The target was a sulfur relay protein of the TusE/DsrC/DsvC family, from Desulfobulbaceae.

Target sequence: MATIEHKGKTYEVDEDGFLLKGAEEWDENWVDYVKTVEGIVDITDEHQKVIDALQEYYKKNGIAPMVRILSKTTGFPLKRIYELFPSGPGKGACKMAGLPKPTGCV

Starting minibinder sequence: GKEEEERRQRLMIEFAEILEELMDEYNLDELDEEYDKVVYKSEYMSPEEAFELMIKFIVKIGKKQGGKLSKKIAKAKKKLKKKYKKEIKKQ

In silico complex, binder last:
Amino acid sequence: MATIEHKGKTYEVDEDGFLLKGAEEWDENWVDYVKTVEGIVDITDEHQKVIDALQEYYKKNGIAPMVRILSKTTGFPLKRIYELFPSGPGKGACKMAGLPKPTGCV
Amino acid sequence: GKEEEERRQRLMIEFAEILEELMDEYNLDELDEEYDKVVYKSEYMSPEEAFELMIKFIVKIGKKQGGKLSKKIAKAKKKLKKKYKKEIKKQ
């Protein structure tokens, strides 16, 4: 367990930088932090649509959606998701959405 | 680095285009879980390791379909290999 600070707020993160307290601590400042770390210029409506889809699915199911489910839910092919989140649906999108590291990673 | 991340990103985009087309066209939804694991694991691998995992998955699709997709599988492997070589030699 580690901590990071961004614009006056401290967050507990795991060893890969994922938000440990999830929705309890998630806010727009966390989004801005991940945006900065990932080198994303602006958070657009498309970015927000992916974030919303991830959070809604996680709230209902307790796990992140599989990537083709995310693609179908947002209407974005995985290619577009990688364009929006350069580090991918896991390290990029799930992290920004405040979800834990996706299952299946070692 | 940043250059390695960009090369991995471009490789993942090519993989995603190839596989989503194959999986949608041939209704291979039963493989969604394995596809998901390949995508997420590849985010934590070198481009070389990710490429090997992607190729193994493509080969697995061909075996599962009993050879009826053999031309599509060969084309998919060739396309991904071409992209991988392009990204390795991009300096």

All structures and binding effects here were computed rather than measured, and would need experiments to confirm them.

The first design combined p.Glu20Gln, p.Asp24Arg and p.Asp32Lys, and next to the starting binder it was predicted to bind far worse. The binder's Asp24 and Asp32 had formed salt bridges with target Arg68, while its Glu20 had hydrogen-bonded to the backbone of target Leu78. The variant could not be placed reliably, so its contacts were unknown, but positive charges facing Arg68 plausibly turned attraction into repulsion.

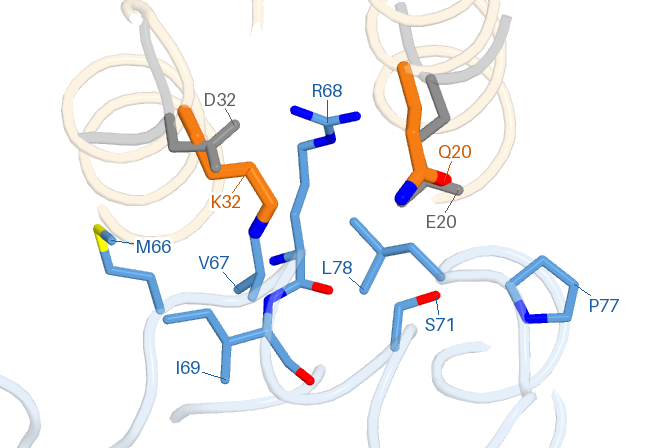
The p.Glu20Gln and p.Asp32Lys swaps overlaid on the earlier pose near target Met66, Arg68 and Leu78, with old side chains gray, new ones orange and target residues blue. These views use one predicted model apiece and draw its polar contacts as dashes; some don't hold up in repeat predictions, and the text doesn't count them.

With p.Asp36Asn and p.Tyr44Trp, the binder was modelled as likely tighter than the start. Its Asn36 kept the hydrogen bond to the backbone of target Val67. Its Trp44 lay against target Lys91 and Lys101, as tyrosine had, but the larger ring also reached Asp16 and Phe18, which may have helped by burying more surface. Binder Glu43 also gained a hydrogen bond to target Tyr82. This design became the parent sequence, the base for further swaps.

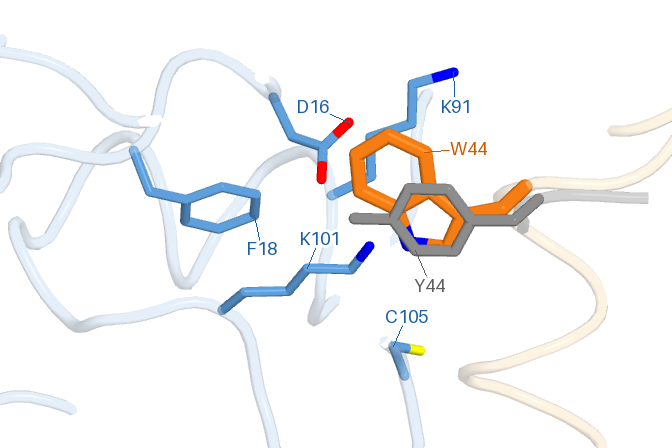
The p.Tyr44Trp swap beside target Asp16, Phe18, Lys91 and Lys101.

Taken as a pair, p.Asn36Asp and p.Glu43Asp appeared to disfavor binding in the prediction. Binder position 36 kept its contacts. At 43, glutamate had hydrogen-bonded to the backbone of target Gly90 and Lys91, and the aspartate side chain lost those bonds while still reaching Tyr82. The charge was the same, so the shorter reach was probably the problem.

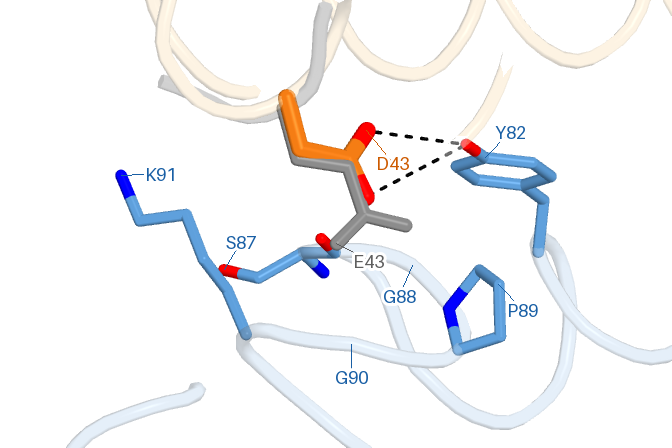
The p.Glu43Asp swap near target Tyr82, Gly90 and Lys91.

Introducing p.Met23Tyr and p.Glu43Ile gave a large decline in predicted binding. The binder's Tyr23 added a hydrogen bond to target Arg68, but its Asp24 lost the salt bridge to that residue. Binder Ile43 rested against target Ser87 and Lys91, with no polar group to replace glutamate's hydrogen bonds. Either loss could have contributed.

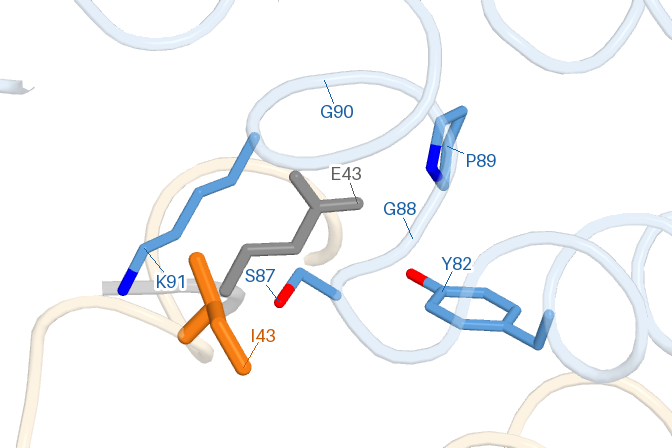
The p.Glu43Ile swap with target Tyr82 and Ser87 through Lys91.

With p.Asp32Gln and p.Val39Leu, the modelled association with the target seemed to deteriorate. Binder Gln32 traded a salt bridge to target Arg68 for a hydrogen bond, and binder Asp29 lost its bridge there too. At binder position 39, valine had touched target Val67, Leu78 and Tyr82, whereas leucine met only Val67. Weaker charge pairing and a poorer fit for the bigger side chain were both plausible causes.

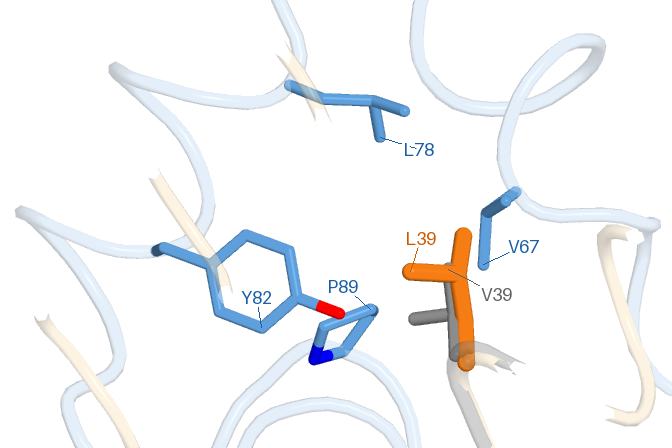
The p.Val39Leu swap among target Val67, Leu78, Tyr82 and Pro89.

For the design carrying p.Glu4Asp, p.Ala16Ser and p.Trp44Tyr, predicted affinity decreased. Binder position 4 had no lasting contact either way, and serine at 16 sat against target Leu78 as alanine had. Returning position 44 to tyrosine gave up target Asp16 and Phe18, and binder Glu43 lost its bond to target Tyr82. The smaller ring was a likely contributor, though it was not tested alone.

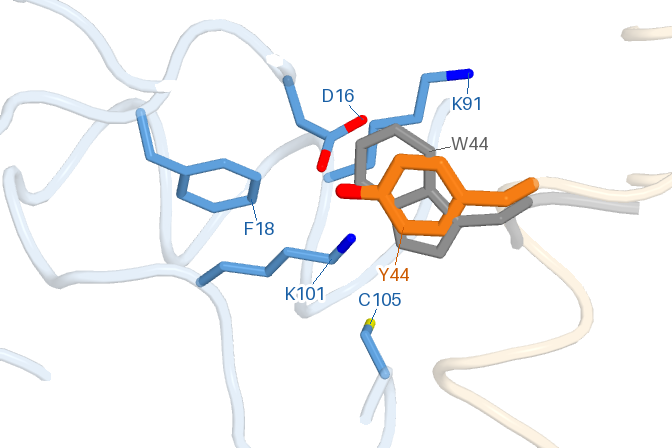
The p.Trp44Tyr swap near target Asp16, Phe18, Lys91 and Lys101.

Next to the parent sequence, the p.Met12Lys and p.Lys41Glu design was expected to bind far worse. Binder Met12 had leaned on the ring of target Tyr82, a good partner for a flexible nonpolar side chain, and lysine there found no stable contact. Nearby, binder Gln9 moved its hydrogen bond from the backbone of target Tyr82 to that of Pro86. Binder Lys41 had only grazed target Gly104, so position 12 seemed the likelier cause.

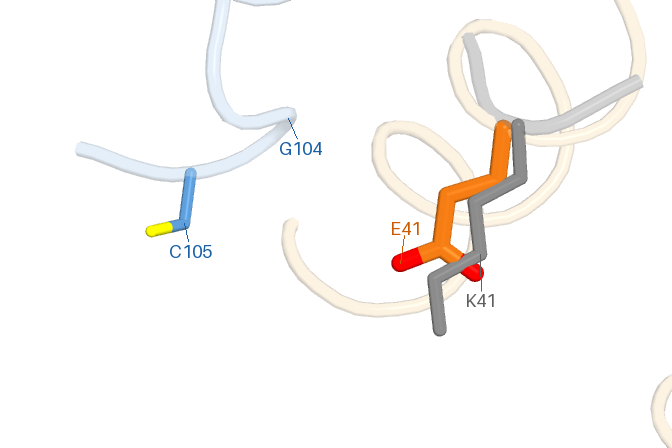
The p.Lys41Glu swap with target Gly104 and Cys105.

The swaps p.Ile13Glu and p.Asn36Val left a binder predicted to be much looser than the parent sequence. Its Glu13 lost isoleucine's contact with target Tyr82 and put a negative charge close to target Glu83. Its Val36 touched target Met66 and Val67, but could not make asparagine's hydrogen bond to the Val67 backbone. Repulsion at one site may have compounded a missing bond at the other.

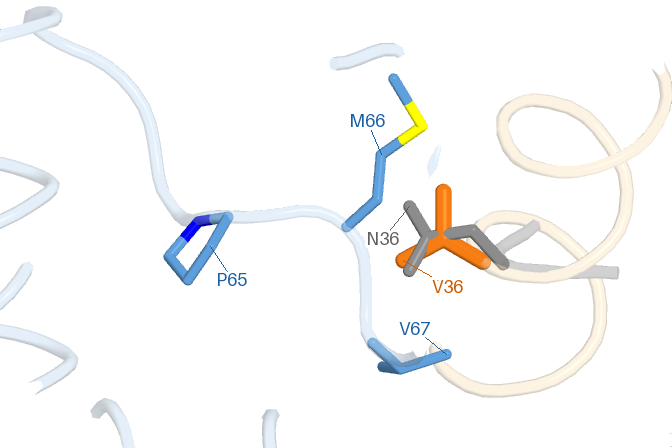
The p.Asn36Val swap beside target Pro65, Met66 and Val67.

Taken together, p.Gln9Arg and p.Trp44Tyr appeared to weaken computed binding. Binder Arg9 lay along target Tyr82 and Pro86 but lacked glutamine's hydrogen bond to the Tyr82 backbone. Binder Tyr44 reached target Asp16 this time, yet still missed Phe18. Each swap removed an interaction, so their effects could not be separated.

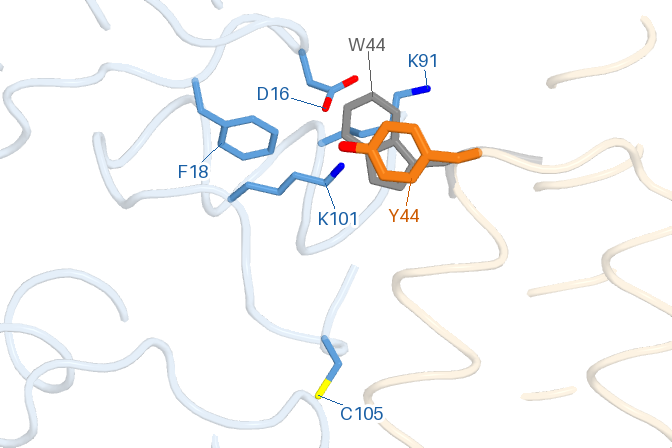
Target Asp16, Phe18, Lys91 and Lys101 around the p.Trp44Tyr swap.

Introducing p.Glu33Lys and p.Tyr40Asn produced no real shift in predicted binding, and the parent sequence stayed. Binder position 33 touched target Met66 with either charge. Binder Tyr40 had hydrogen-bonded to the backbone of target Pro65 and covered Val67, Pro89, Gly90 and Pro102, while asparagine retained only Pro102. The contacts did not explain why that loss cost so little.

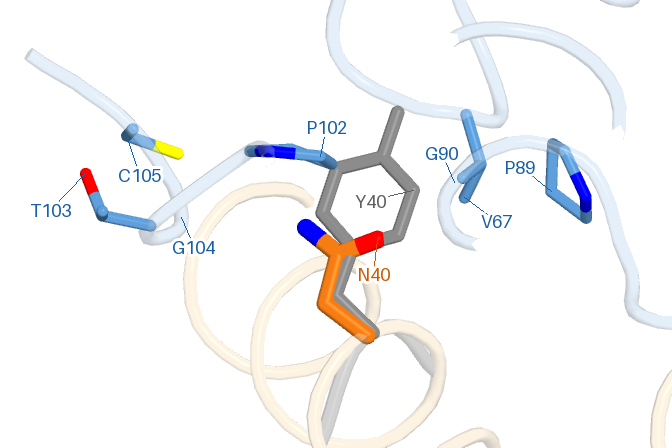
The p.Tyr40Asn swap near target Val67, Pro89, Gly90 and Pro102.

With p.Tyr26Phe and p.Trp44Tyr, the modelled association seemed to weaken. Neither ring at binder position 26 made a persistent contact, while Tyr44 again fell short of target Asp16 and Phe18. Every return to tyrosine had now accompanied a decline, whatever the companion swaps, which strengthened the case for tryptophan.

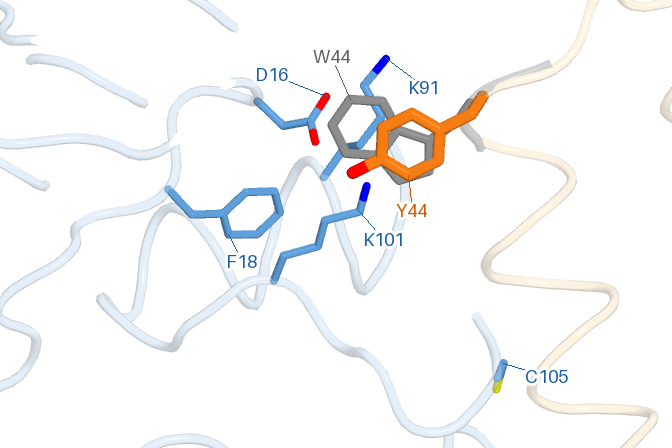
The p.Trp44Tyr swap with target Asp16, Phe18, Lys91, Lys101 and Cys105.

When p.Glu25Lys joined p.Glu33Lys and p.Tyr40Asn, predicted affinity increased. Binder Lys33 still touched target Met66, while binder Asn40 met target Pro102 and hydrogen-bonded to the Thr103 backbone. Those two swaps had been neutral as a pair, which pointed to p.Glu25Lys as the difference in this background. Position 25 had no consistent target contact, so its effect was presumably indirect, perhaps through overall charge or helix positioning. All three swaps entered the parent sequence.

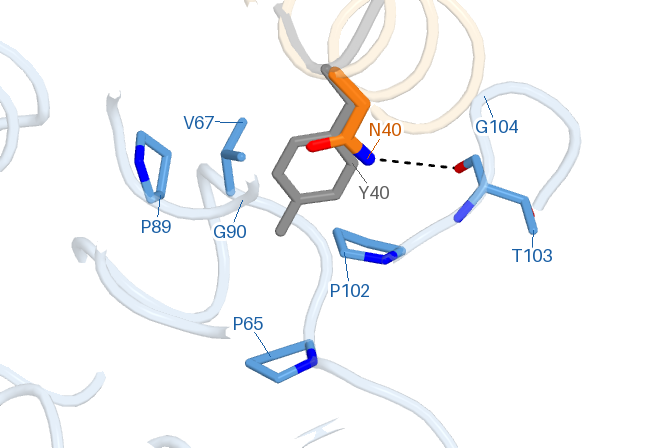
The p.Tyr40Asn swap near target Pro65, Val67, Pro102 and Thr103.

Against this new parent sequence, the p.Met12Leu and p.Ile13Asn design was predicted to bind far worse. Binder Leu12 preserved the contact with target Tyr82. Binder Asn13 hydrogen-bonded to the backbone of target Lys79 but gave up isoleucine's packing against Lys79 and Tyr82. As with glutamate earlier, a polar residue seemed a poor substitute at 13, although the leucine may also have mattered.

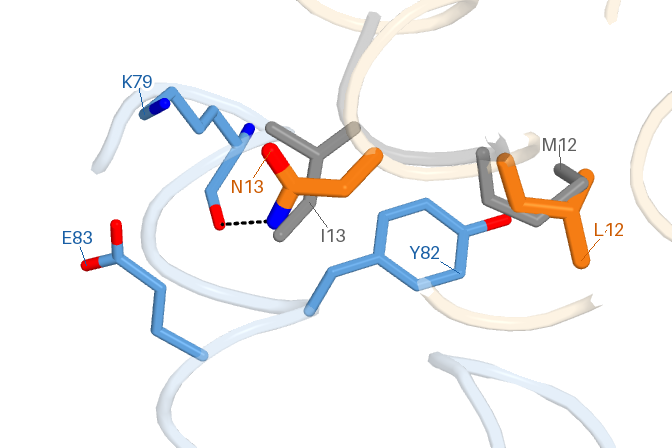
The p.Ile13Asn and p.Met12Leu swaps beside target Lys79, Tyr82 and Glu83.

A binder with p.Glu20Asp, p.Asp24Ser and p.Asn36Gln was computed as likely looser than the parent sequence. Its shorter Asp20 bonded to the backbone of target Leu78 but no longer rested against Arg68 or Leu78, and its Ser24 replaced the salt bridge to Arg68 with a hydrogen bond. Binder Gln36 kept the bond to target Val67, suggesting that the cost lay mainly around Arg68.

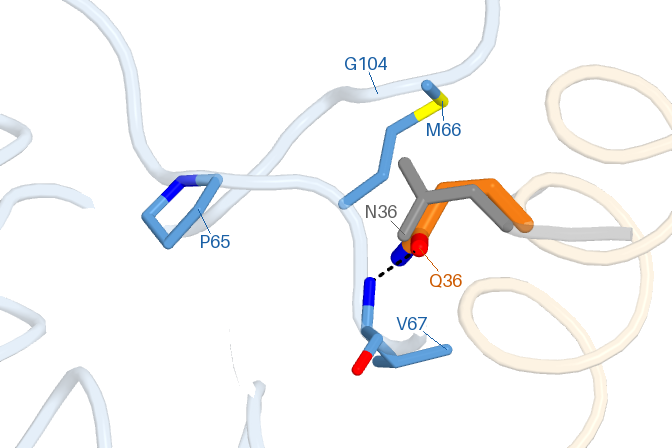
The p.Asn36Gln swap with target Pro65, Met66, Val67 and Gly104.

In combination, p.Asp32Trp and p.Glu43His appeared to strongly disfavor modelled binding. The binder's Trp32 only brushed target Met66, and its His43 scarcely met target Lys91. The salt bridge from position 32 to target Arg68 was gone, as were glutamate's hydrogen bonds, and the binder shifted on the target. Bulky rings apparently could not stand in for these acidic anchors.

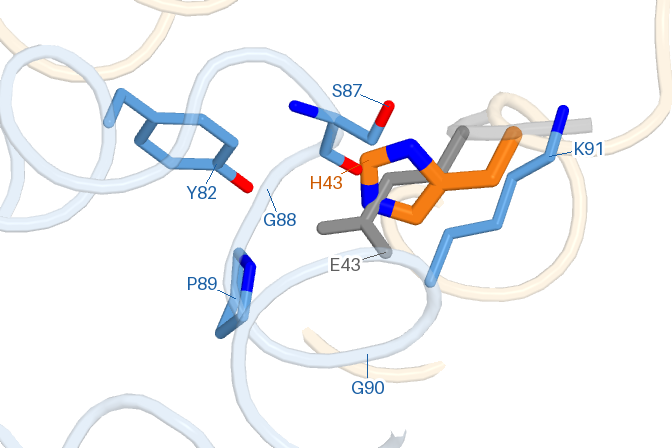
The p.Glu43His swap near target Tyr82, Gly88, Gly90 and Lys91.

Introducing p.Tyr35Phe and p.Val39Thr brought an improvement in predicted binding. Binder Phe35 kept tyrosine's contacts with target Val67, Arg68 and Leu78, so the hydroxyl seemed dispensable on this largely nonpolar patch. Binder Thr39 only skimmed target Val67 and Tyr82, where valine had sat against Val67. Elsewhere, the binder's Glu20 gained a hydrogen bond to target Ser71 and its Ala16 reached Tyr82, though other contacts were lost. A subtle reseating may have helped, but neither swap could be credited alone. Both were carried forward.

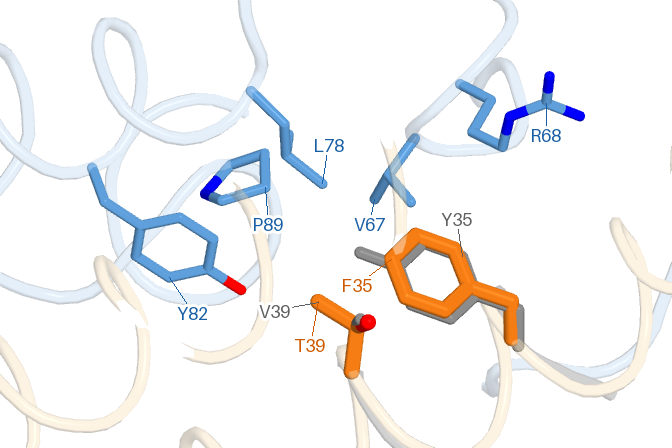
The p.Tyr35Phe and p.Val39Thr swaps among target Val67, Arg68, Leu78 and Tyr82.

With p.Glu20Lys and p.Asn36Glu, the predicted association deteriorated sharply. Binder Glu20 had hydrogen-bonded to target Ser71 and the Leu78 backbone, whereas lysine held on to nothing, perhaps discouraged by the basic target residues nearby. Binder Glu36 kept the bond to target Val67 and also touched Cys105, making position 20 the stronger suspect.

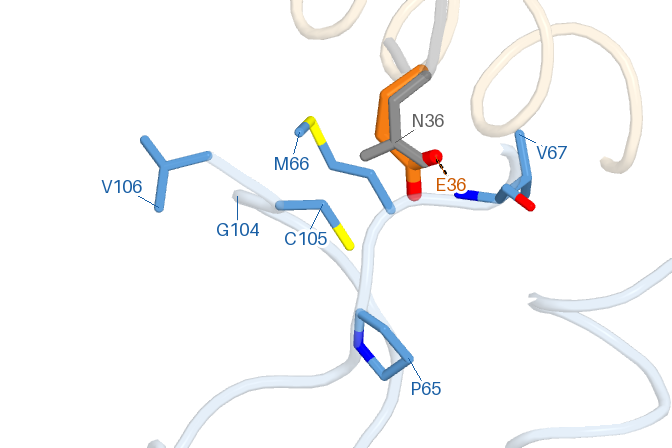
The p.Asn36Glu swap near target Met66, Val67 and Cys105.

The best design overall was therefore the one that added p.Tyr35Phe and p.Val39Thr to p.Glu25Lys, p.Glu33Lys, p.Asp36Asn, p.Tyr40Asn and p.Tyr44Trp. It was predicted to bind far better than the start, with a confidently modelled interface.

Final sequence: GKEEEERRQRLMIEFAEILEELMDKYNLDELDKEFNKVTNKSEWMSPEEAFELMIKFIVKIGKKQGGKLSKKIAKAKKKLKKKYKKEIKKQ

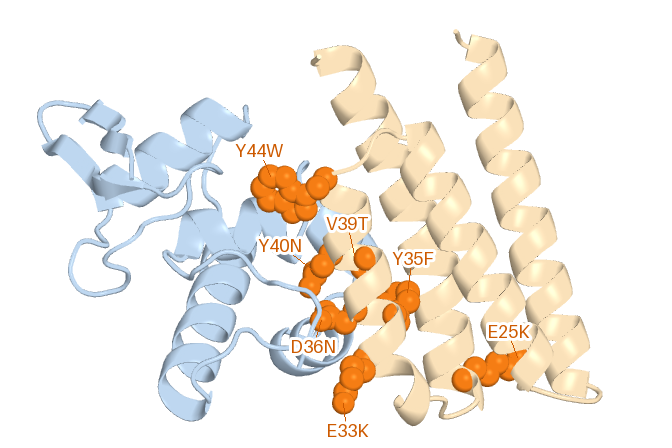
The whole final complex, with the target pale blue, the binder pale orange and side chains that differ from the start as orange spheres.

For this target, the predictions favored two binder helices presenting acidic side chains around a nonpolar center. The binder's Asp24, Asp29 and Asp32 paired with target Arg68, and its Glu17 with target Lys79. Glutamate was favored at binder positions 20 and 43, apparently for its reach and its ability to accept hydrogen bonds. Glutamine at 9 and asparagine at 36 supplied further bonds to the target's backbone.

For packing, the predictions favored nonpolar Met12 and Ile13 on the binder against target Tyr82, with a small Ala16 alongside, and binder Phe35 over target Val67 and Leu78. They also favored a compact residue at binder position 39 and a tryptophan at 44, large enough to reach target Phe18. Position 40 did not appear to need its ring.

Because swaps came in groups, the warnings remained inferences. Designs fared worse in the predictions when they neutralized or reversed the acids facing target Arg68, put charged or polar residues at binder positions 12 or 13, replaced the binder's Glu20 or Glu43, removed the hydrogen-bonding group at 36, or shrank the ring at 44.